The starting design is a 73-residue minibinder against a UspA domain-containing protein from Clostridia.

Target: MSEILFNKALVPINASELSERVIIQTARCVRSGMVQEISLLCVWEADEVDYTKLHAAEKEEILKGQARKVLTQYRGQLKEQGIAAEIILDGGNPSDVILEQVKKENYDLIIMGSRKLNKLQKLIFGSVSDRVTRLSSVPVLIIK

Starting design: EEKEYKYPGFPIESKGGDSIILAVSEKFAKEDKFEILLRHALALVFGDSGDSDDSEEEREAQLEKILEQVYSQ

Folding the sequences together gives this model.
Amino acid sequence: MSEILFNKALVPINASELSERVIIQTARCVRSGMVQEISLLCVWEADEVDYTKLHAAEKEEILKGQARKVLTQYRGQLKEQGIAAEIILDGGNPSDVILEQVKKENYDLIIMGSRKLNKLQKLIFGSVSDRVTRLSSVPVLIIK
Amino acid sequence: EEKEYKYPGFPIESKGGDSIILAVSEKFAKEDKFEILLRHALALVFGDSGDSDDSEEEREAQLEKILEQVYSQ
Repeated sequence: MSEILFNKALVPINASELSERVIIQTARCVRSGMVQEISLLCVWEADEVDYTKLHAAEKEEILKGQARKVLTQYRGQLKEQGIAAEIILDGGNPSDVILEQVKKENYDLIIMGSRKLNKLQKLIFGSVSDRVTRLSSVPVLIIK
Repeated sequence: EEKEYKYPGFPIESKGGDSIILAVSEKFAKEDKFEILLRHALALVFGDSGDSDDSEEEREAQLEKILEQVYSQ
């Protein structure tokens, strides 16, 4: 039986406190040997930019800068723990970007956050994690 | 036609740990690799520390419950 589960995991993150927990659990997955390589992905949401408005380019650069800061901060935290991570900055619809990256770079696992339980304590996903889990060709590990 | 995934996944929770969900295809859930993944995920939530035997019992109970769900039809 194969012991190695995953060669390369895609780890979508953002500036939220949930992403801190995602990074902690991702590091544990690497240390345990469950995952060999990881890539951090931050998607700046292009749909937050109204390109018909005067300051669209400035807004876009702010979103990109925020995303890059998140990526470099978490890559640094992982490096302090002896874990190397690639970083990927991209713009677009987050679920589309995630699914495309998985196919493009042959990821075999997604590790991502999803925060919500409904009022009845039933499992619900946010719109991004819902679409990713429905359409992903690879396993998805959801951190809450 | 869409694949028939059981996409809500398998929730794993502990009192003092993080909670996670394994979202896998129905086909993958029936492969030997899934049980290995599940054991790793349980270790992430319950830890490997010697905190208590109660944690080990809860981990084993959730493992058994999830495997029963997978093979229930």

The binder's second strand pairs with a target strand, with S19, I21 and A23 hydrogen-bonding backbone to backbone with target K144, I142 and V140. Its second helix runs from target L5 and F6, past M34, to R28 and C29. The structures, and the verdicts on whether a change helps, harms or preserves binding, are computed rather than measured. Each design alters the working design, the best so far, and all substitutions are in the binder.

## Design 1

Suppose E2->S and L44->M were present. Would this be a poorer binder? No, it is predicted to be about as good as before.

Binder E2 only grazes target R134, so serine gives up little. M44 keeps leucine's backbone hydrogen bond to target R28 and contact with C29, while its side chain leaves R28 for Q25 and L141. One hydrophobic side chain seems to stand in for another. The starting design remains the working design.

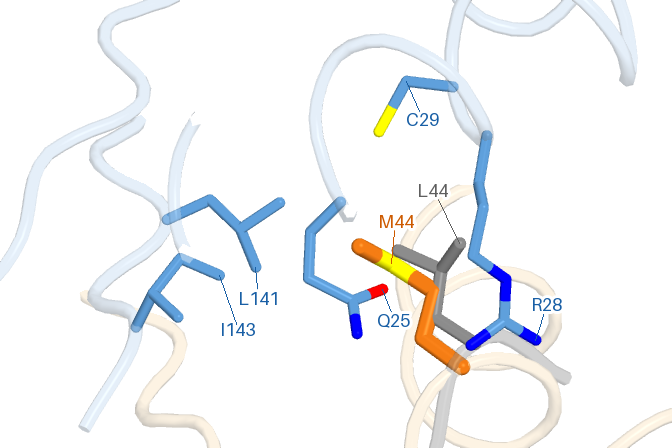
L44->M beside target Q25, R28, C29 and L141, with the old side chain gray, the new one orange and target residues blue. Dashes in these pictures mark polar contacts in a single prediction; a bond that most other predictions lack is treated as absent in the text.

## Design 2

Are I20->V and A43->S together affinity-enhancing, affinity-reducing or affinity-neutral? Affinity-neutral, by prediction.

On the binder's pairing strand, the shorter V20 still meets target L141 but no longer reaches I143. In the helix, S43 loses alanine's backbone hydrogen bond to target R28. Both contacts look dispensable, and neither substitution is kept.

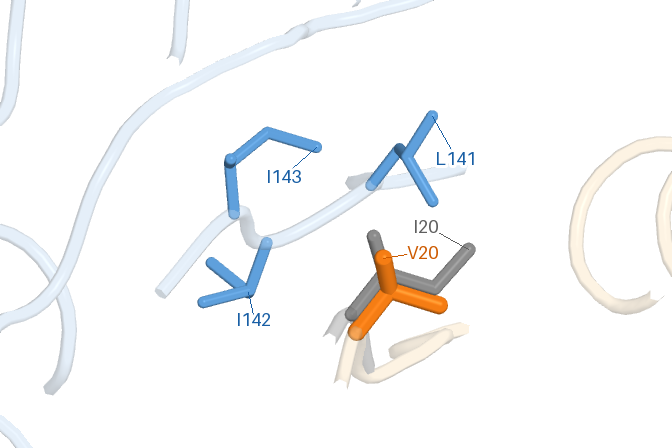
I20->V beside target L141, I142 and I143.

## Design 3

Do I20->A and I36->R raise binding? They don't; predicted binding is flat.

Binder A20 merely brushes the target strand where isoleucine lay against L141 and I143. Helix residue R36 preserves the contact with target L5 and adds a hydrogen bond to the backbone of E3. The loss and gain may cancel, or both may be small. The working design stands.

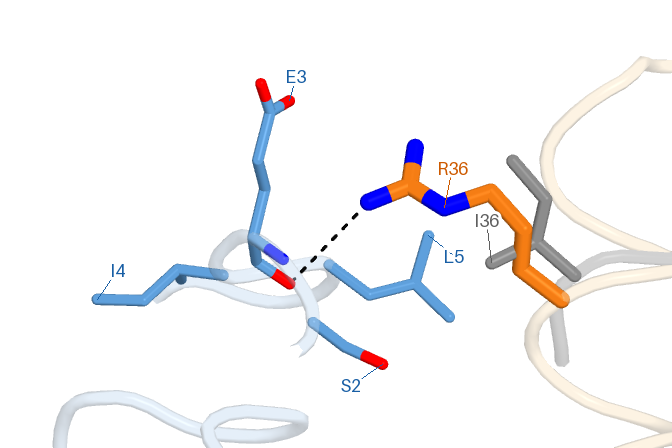
I36->R beside target S2, E3, I4 and L5.

## Design 4

Would you expect Y5->M and Y7->V to loosen the binder's hold? No, the modelled hold is unchanged.

In the binder's opening loop, Y5 lies against target R134 and hydrogen-bonds to the backbone of S136; methionine does neither. V7, however, settles against target T133 and R134, where tyrosine only skims T133. The contact seems to pass along the loop, and the pair is set aside.

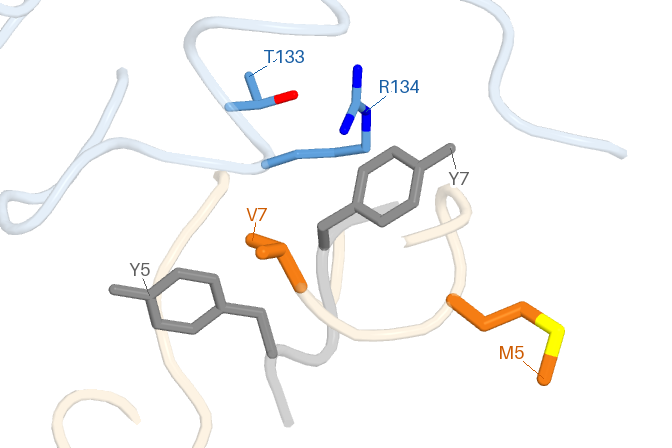
Y5->M and Y7->V near target T133 and R134, with the old binder laid onto the new pose.

## Design 5

Would E2->D, F28->L and L37->F be a gain or a loss for binding? A large predicted loss.

The binder can no longer be placed reliably, so only the old contacts offer clues. Binder E2 is peripheral, but F28, in the first helix, rests on target P139, and L37, in the second, nestles among target L5, F6 and M34. Removing one ring may leave a gap, and adding the other may cause crowding. All are dropped.

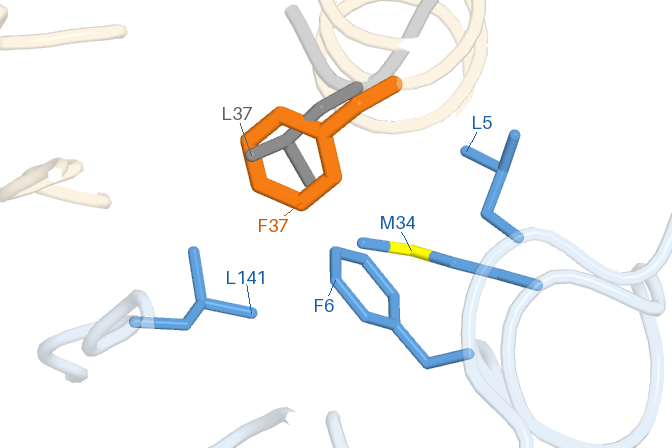
L37->F beside target L5, F6, M34 and L141.

## Design 6

Do D32->V, A43->Y and G47->W push affinity up or down? Neither direction, the prediction suggests.

Binder loop position 32 stays clear of the target either way. Just past the helix, W47 lies against target R28, which glycine hardly reaches, but binder positions 43 and 44 lose their backbone hydrogen bonds to that arginine. This looks like an even trade, and it is not adopted.

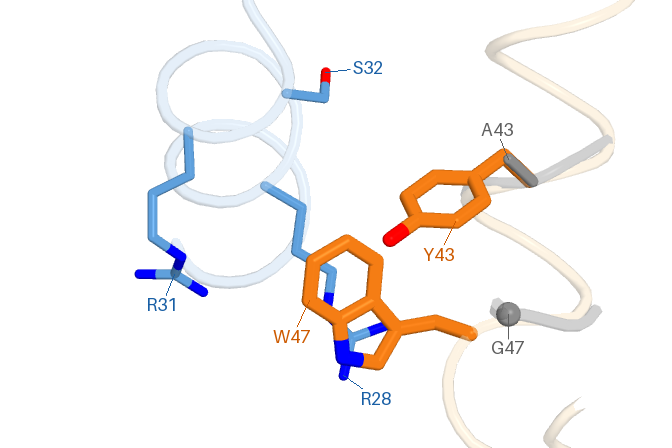
G47->W and A43->Y near target R28, R31 and S32.

## Design 7

Suppose P11->M, D18->R and L37->D were present. Would the binder be poorer? Yes, far poorer in the prediction.

No dependable bound arrangement emerges. Binder strand residues P11 and D18 have no lasting target contacts to lose, which casts suspicion on D37: it would bury a charge among the target's nonpolar L5, F6 and M34. The working design is retained.

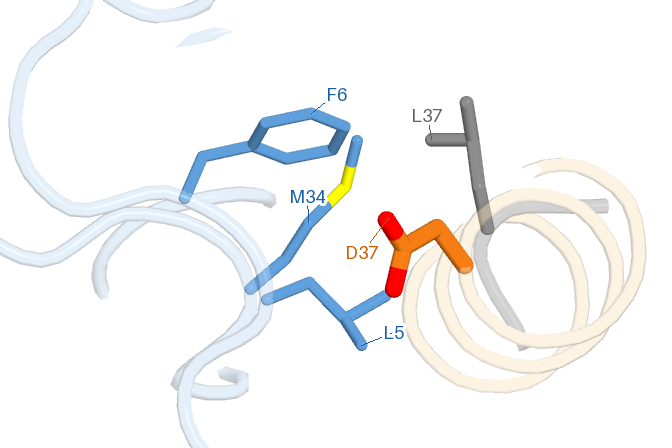
L37->D beside target L5, F6 and M34.

## Design 8

How would you categorise Y5->S, S19->Q and L37->W? As strongly affinity-reducing, by prediction.

The binder's position is again uncertain. Its Y5 contacts proved expendable in design 4, and S19 bonds to target K144 through backbone atoms that glutamine also has. The likeliest difficulty is fitting tryptophan into leucine's space by target L5, F6 and M34. Nothing carries forward.

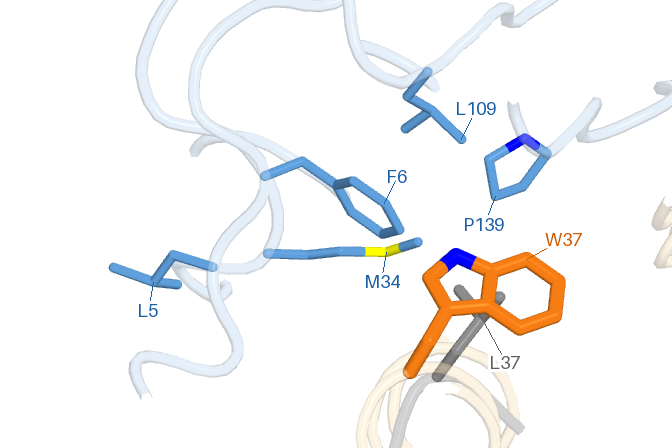
L37->W beside target L5, F6, M34, L109 and P139.

## Design 9

Say whether L22->F, K33->R and A43->P raise binding. They don't; they are predicted to lower it sharply.

With no trustworthy complex to inspect, each is a suspect. Phenylalanine adds bulk where binder L22 meets target L141. Arginine may not reproduce the hydrogen bond from binder K33 to the backbone of target L5. Proline can distort the helix near target R28, where serine and tyrosine were tolerated. The set is discarded.

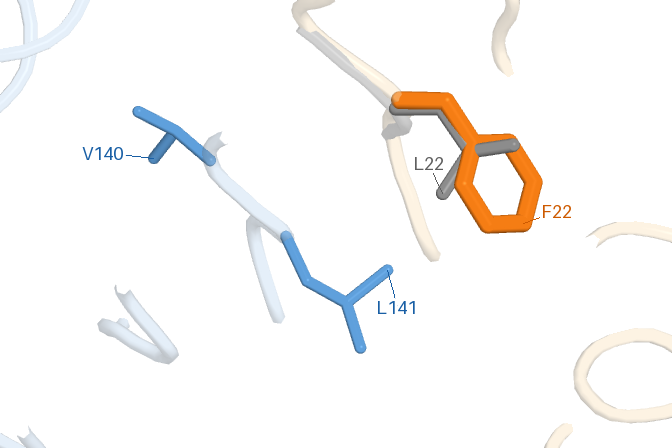
L22->F beside target V140 and L141.

## Design 10

Would I20->Y and K33->A loosen the hold on the target? Yes, the computed hold loosens greatly.

Binder Y20 gains a hydrogen bond to target Q25 and still touches I143, but leaves L141. A33 loses both lysine's hydrogen bond and its packing with target L5. Binder S19 also unpairs from target K144, and L22 loses target L141. A bulky ring may be prying at the strand while the helix loses an anchor. Neither is kept.

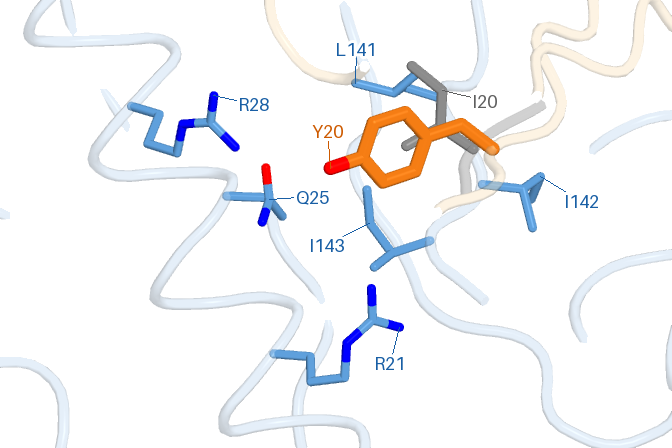
I20->Y beside target Q25, L141 and I143.

## Design 11

Would K33->V, L37->M and H40->W be a gain or a loss? A heavy loss is predicted.

The model finds no convincing placement. All lie on the binder helix face that meets target L5, F6 and M34. Valine cannot make lysine's side-chain hydrogen bond, methionine reshapes the nonpolar contact, and tryptophan is much larger than the histidine beside target M34. Their effects cannot be separated, and the working design stays.

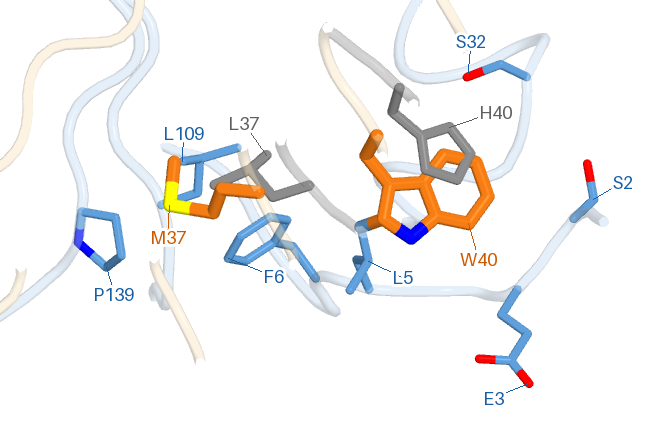
H40->W and L37->M near target L5, F6, S32 and P139.

## Design 12

In your opinion, do P11->V, A23->L and K33->G push affinity up or down? Far down, as modelled.

How this binder would sit is unresolved. Its P11 has no target contact to give up, but A23 lies close against target T133 while pairing with V140, so leucine may not fit. Glycine removes the side chain that grips target L5 and tends to weaken helices. None is adopted.

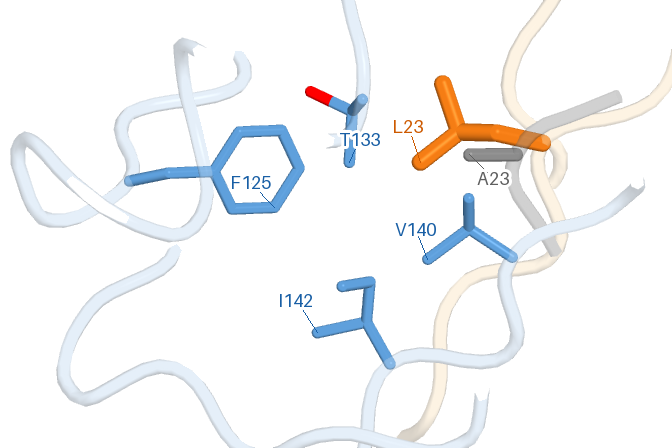
A23->L beside target F125, T133, V140 and I142.

## Design 13

Suppose Y5->K, I21->N and A23->R were present. Would this be a poorer binder? Yes, it is predicted to be poorer.

Binder N21 and R23 keep their backbone pairing with target I142 and V140, but N21 loses isoleucine's contacts with target F125 and K144. Binder K5 only brushes target R134. Polar side chains probably suit the greasy surface around target F125 and I142 poorly. The starting design is still the working design.

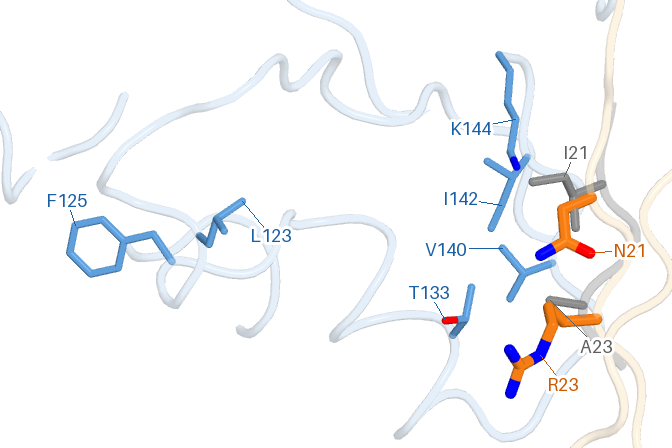
I21->N and A23->R near target F125, T133, V140 and I142.

## Design 14

Are P11->L, I21->F and I36->R affinity-enhancing, affinity-reducing or affinity-neutral? Affinity-enhancing, by prediction.

Binder F21 keeps the backbone pairing and the contacts with target F125 and I142, and trades K144 for L123. From the binder's first strand, L11 also reaches target L123, which proline does not. R36 hydrogen-bonds to the target's E3 backbone, as in design 3. Broader hydrophobic coverage plausibly explains the gain, though no substitution is isolated. This becomes the working design.

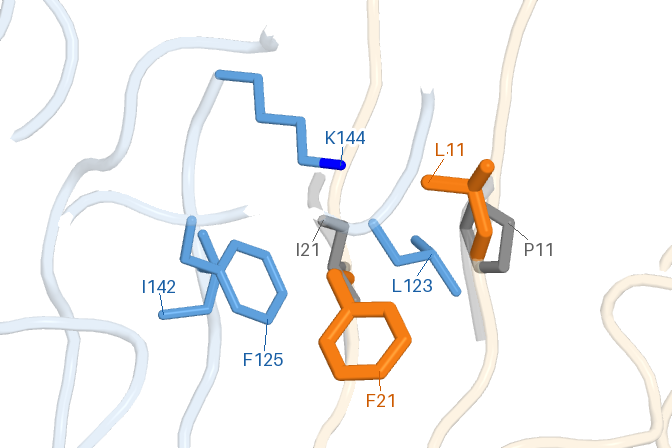
I21->F and P11->L beside target L123, F125, I142 and K144.

## Design 15

Do I20->A, F21->V and L44->A raise binding? They don't; predicted binding falls steeply.

Binder A20 scarcely meets target L141 and I143. V21 retains target F125 and finds L117, but gives up side-chain contact with L123 and I142. A44 loses target R28 and C29, keeping Q25. Since A20 was tolerated in design 3, the other truncations or their combined effect probably matter more. Design 14 stays in place.

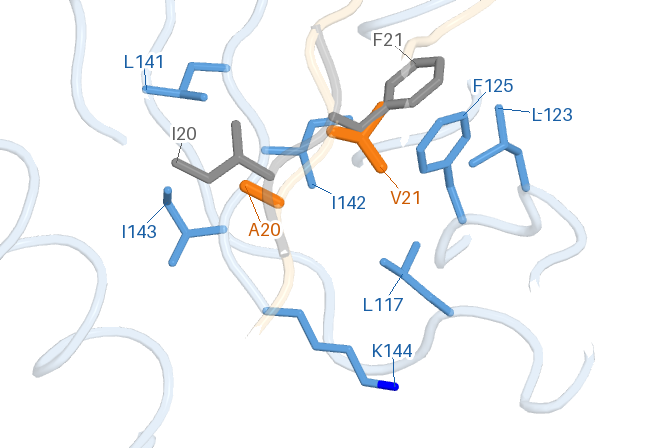
F21->V and I20->A near target L123, F125, L141, I142 and I143.

## Design 16

Would you expect L37->I and A41->V to loosen the hold? No, they are predicted to tighten it.

In the helix, I37 lies against target L5 and F6, where the working design's leucine meets F6 and M34. V41 reaches target L141, which alanine does not. The binder shifts, its Y7 gaining a hydrogen bond to target D130 and its A23 settling against V140. Compact branched side chains may seat the helix more snugly. Both enter the working design.

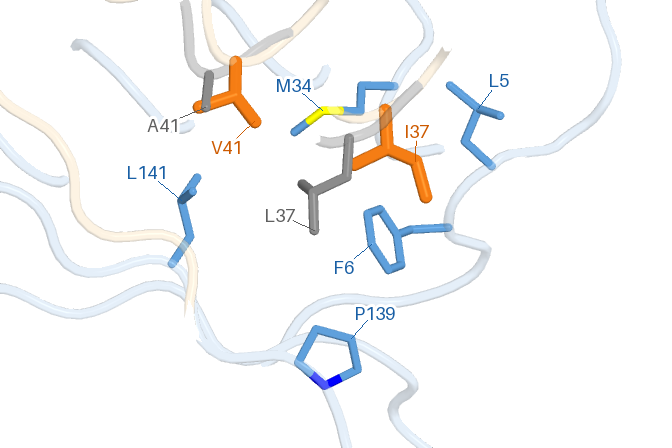
L37->I and A41->V beside target L5, F6, M34 and L141.

## Design 17

Would Y7->F, L11->K and A23->N be a gain or a loss? A predicted loss.

Lacking the hydroxyl, binder F7 loses the hydrogen bond to target D130, along with contacts to F125, T133 and R134. Charged K11 leaves target L123. N23 keeps its strand pairing and adds a hydrogen bond to the target's T133 backbone, which apparently fails to compensate. Design 16 remains the working design.

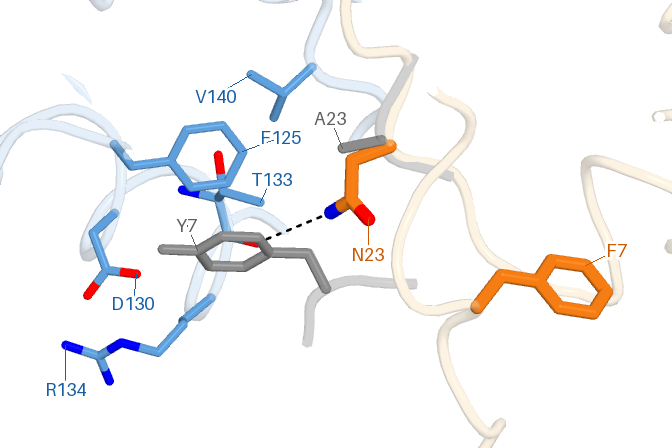
A23->N and Y7->F near target F125, D130, T133, R134 and V140.

## Design 18

Do A23->S and L44->A push affinity up or down? Down, in the prediction.

Binder S23 makes the same contacts with target V140 as alanine, so contacts reveal no cost there, although burying a hydroxyl could carry one. A44 keeps the backbone hydrogen bond to target R28 but loses leucine's packing against R28 and C29, the more visible explanation. Neither is kept.

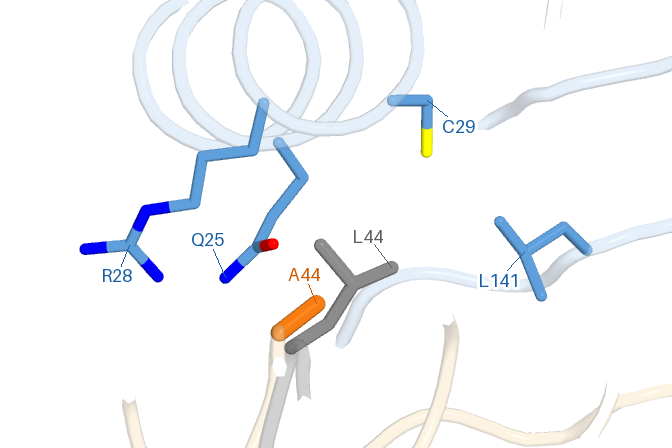
L44->A beside target Q25, R28, C29 and L141.

## What the target favors

Design 16 is the best overall, carrying P11->L, I21->F, I36->R, L37->I and A41->V. Its interface is modelled with confidence, and it is predicted to bind far better than the start.

Final design: EEKEYKYPGFLIESKGGDSIFLAVSEKFAKEDKFERILRHVLALVFGDSGDSDDSEEEREAQLEKILEQVYSQ

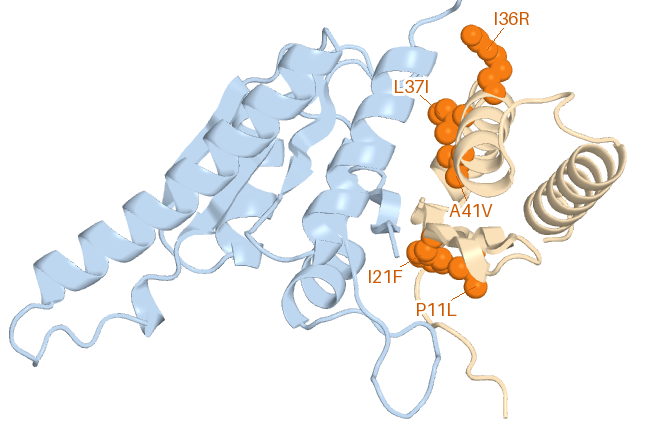
The whole final complex, with the target pale blue, the binder pale orange and side chains that differ from the start as orange spheres.

The predictions favor a binder strand paired with target V140 and I142, flanked by hydrophobic side chains. Binder F21 and L11 cover target L123, with F21 also meeting F125 and I142, while Y7 hydrogen-bonds to target D130. Alanine is favored at binder position 23, where every replacement accompanies a predicted loss. Position 20 tolerates smaller nonpolar residues.

On the binder helix, the predictions favor K33 against target L5, R36 forming a salt bridge with target E3, I37 against target L5 and F6, and V41 against target L141. Position 44 seems to need a side chain like leucine or methionine to reach target C29.

The predictions argue against replacing binder K33, placing rings or a charge at 37, making 21 small or polar, and trimming 44 to alanine. Each of these comes with other substitutions, so the individual preferences remain inferences.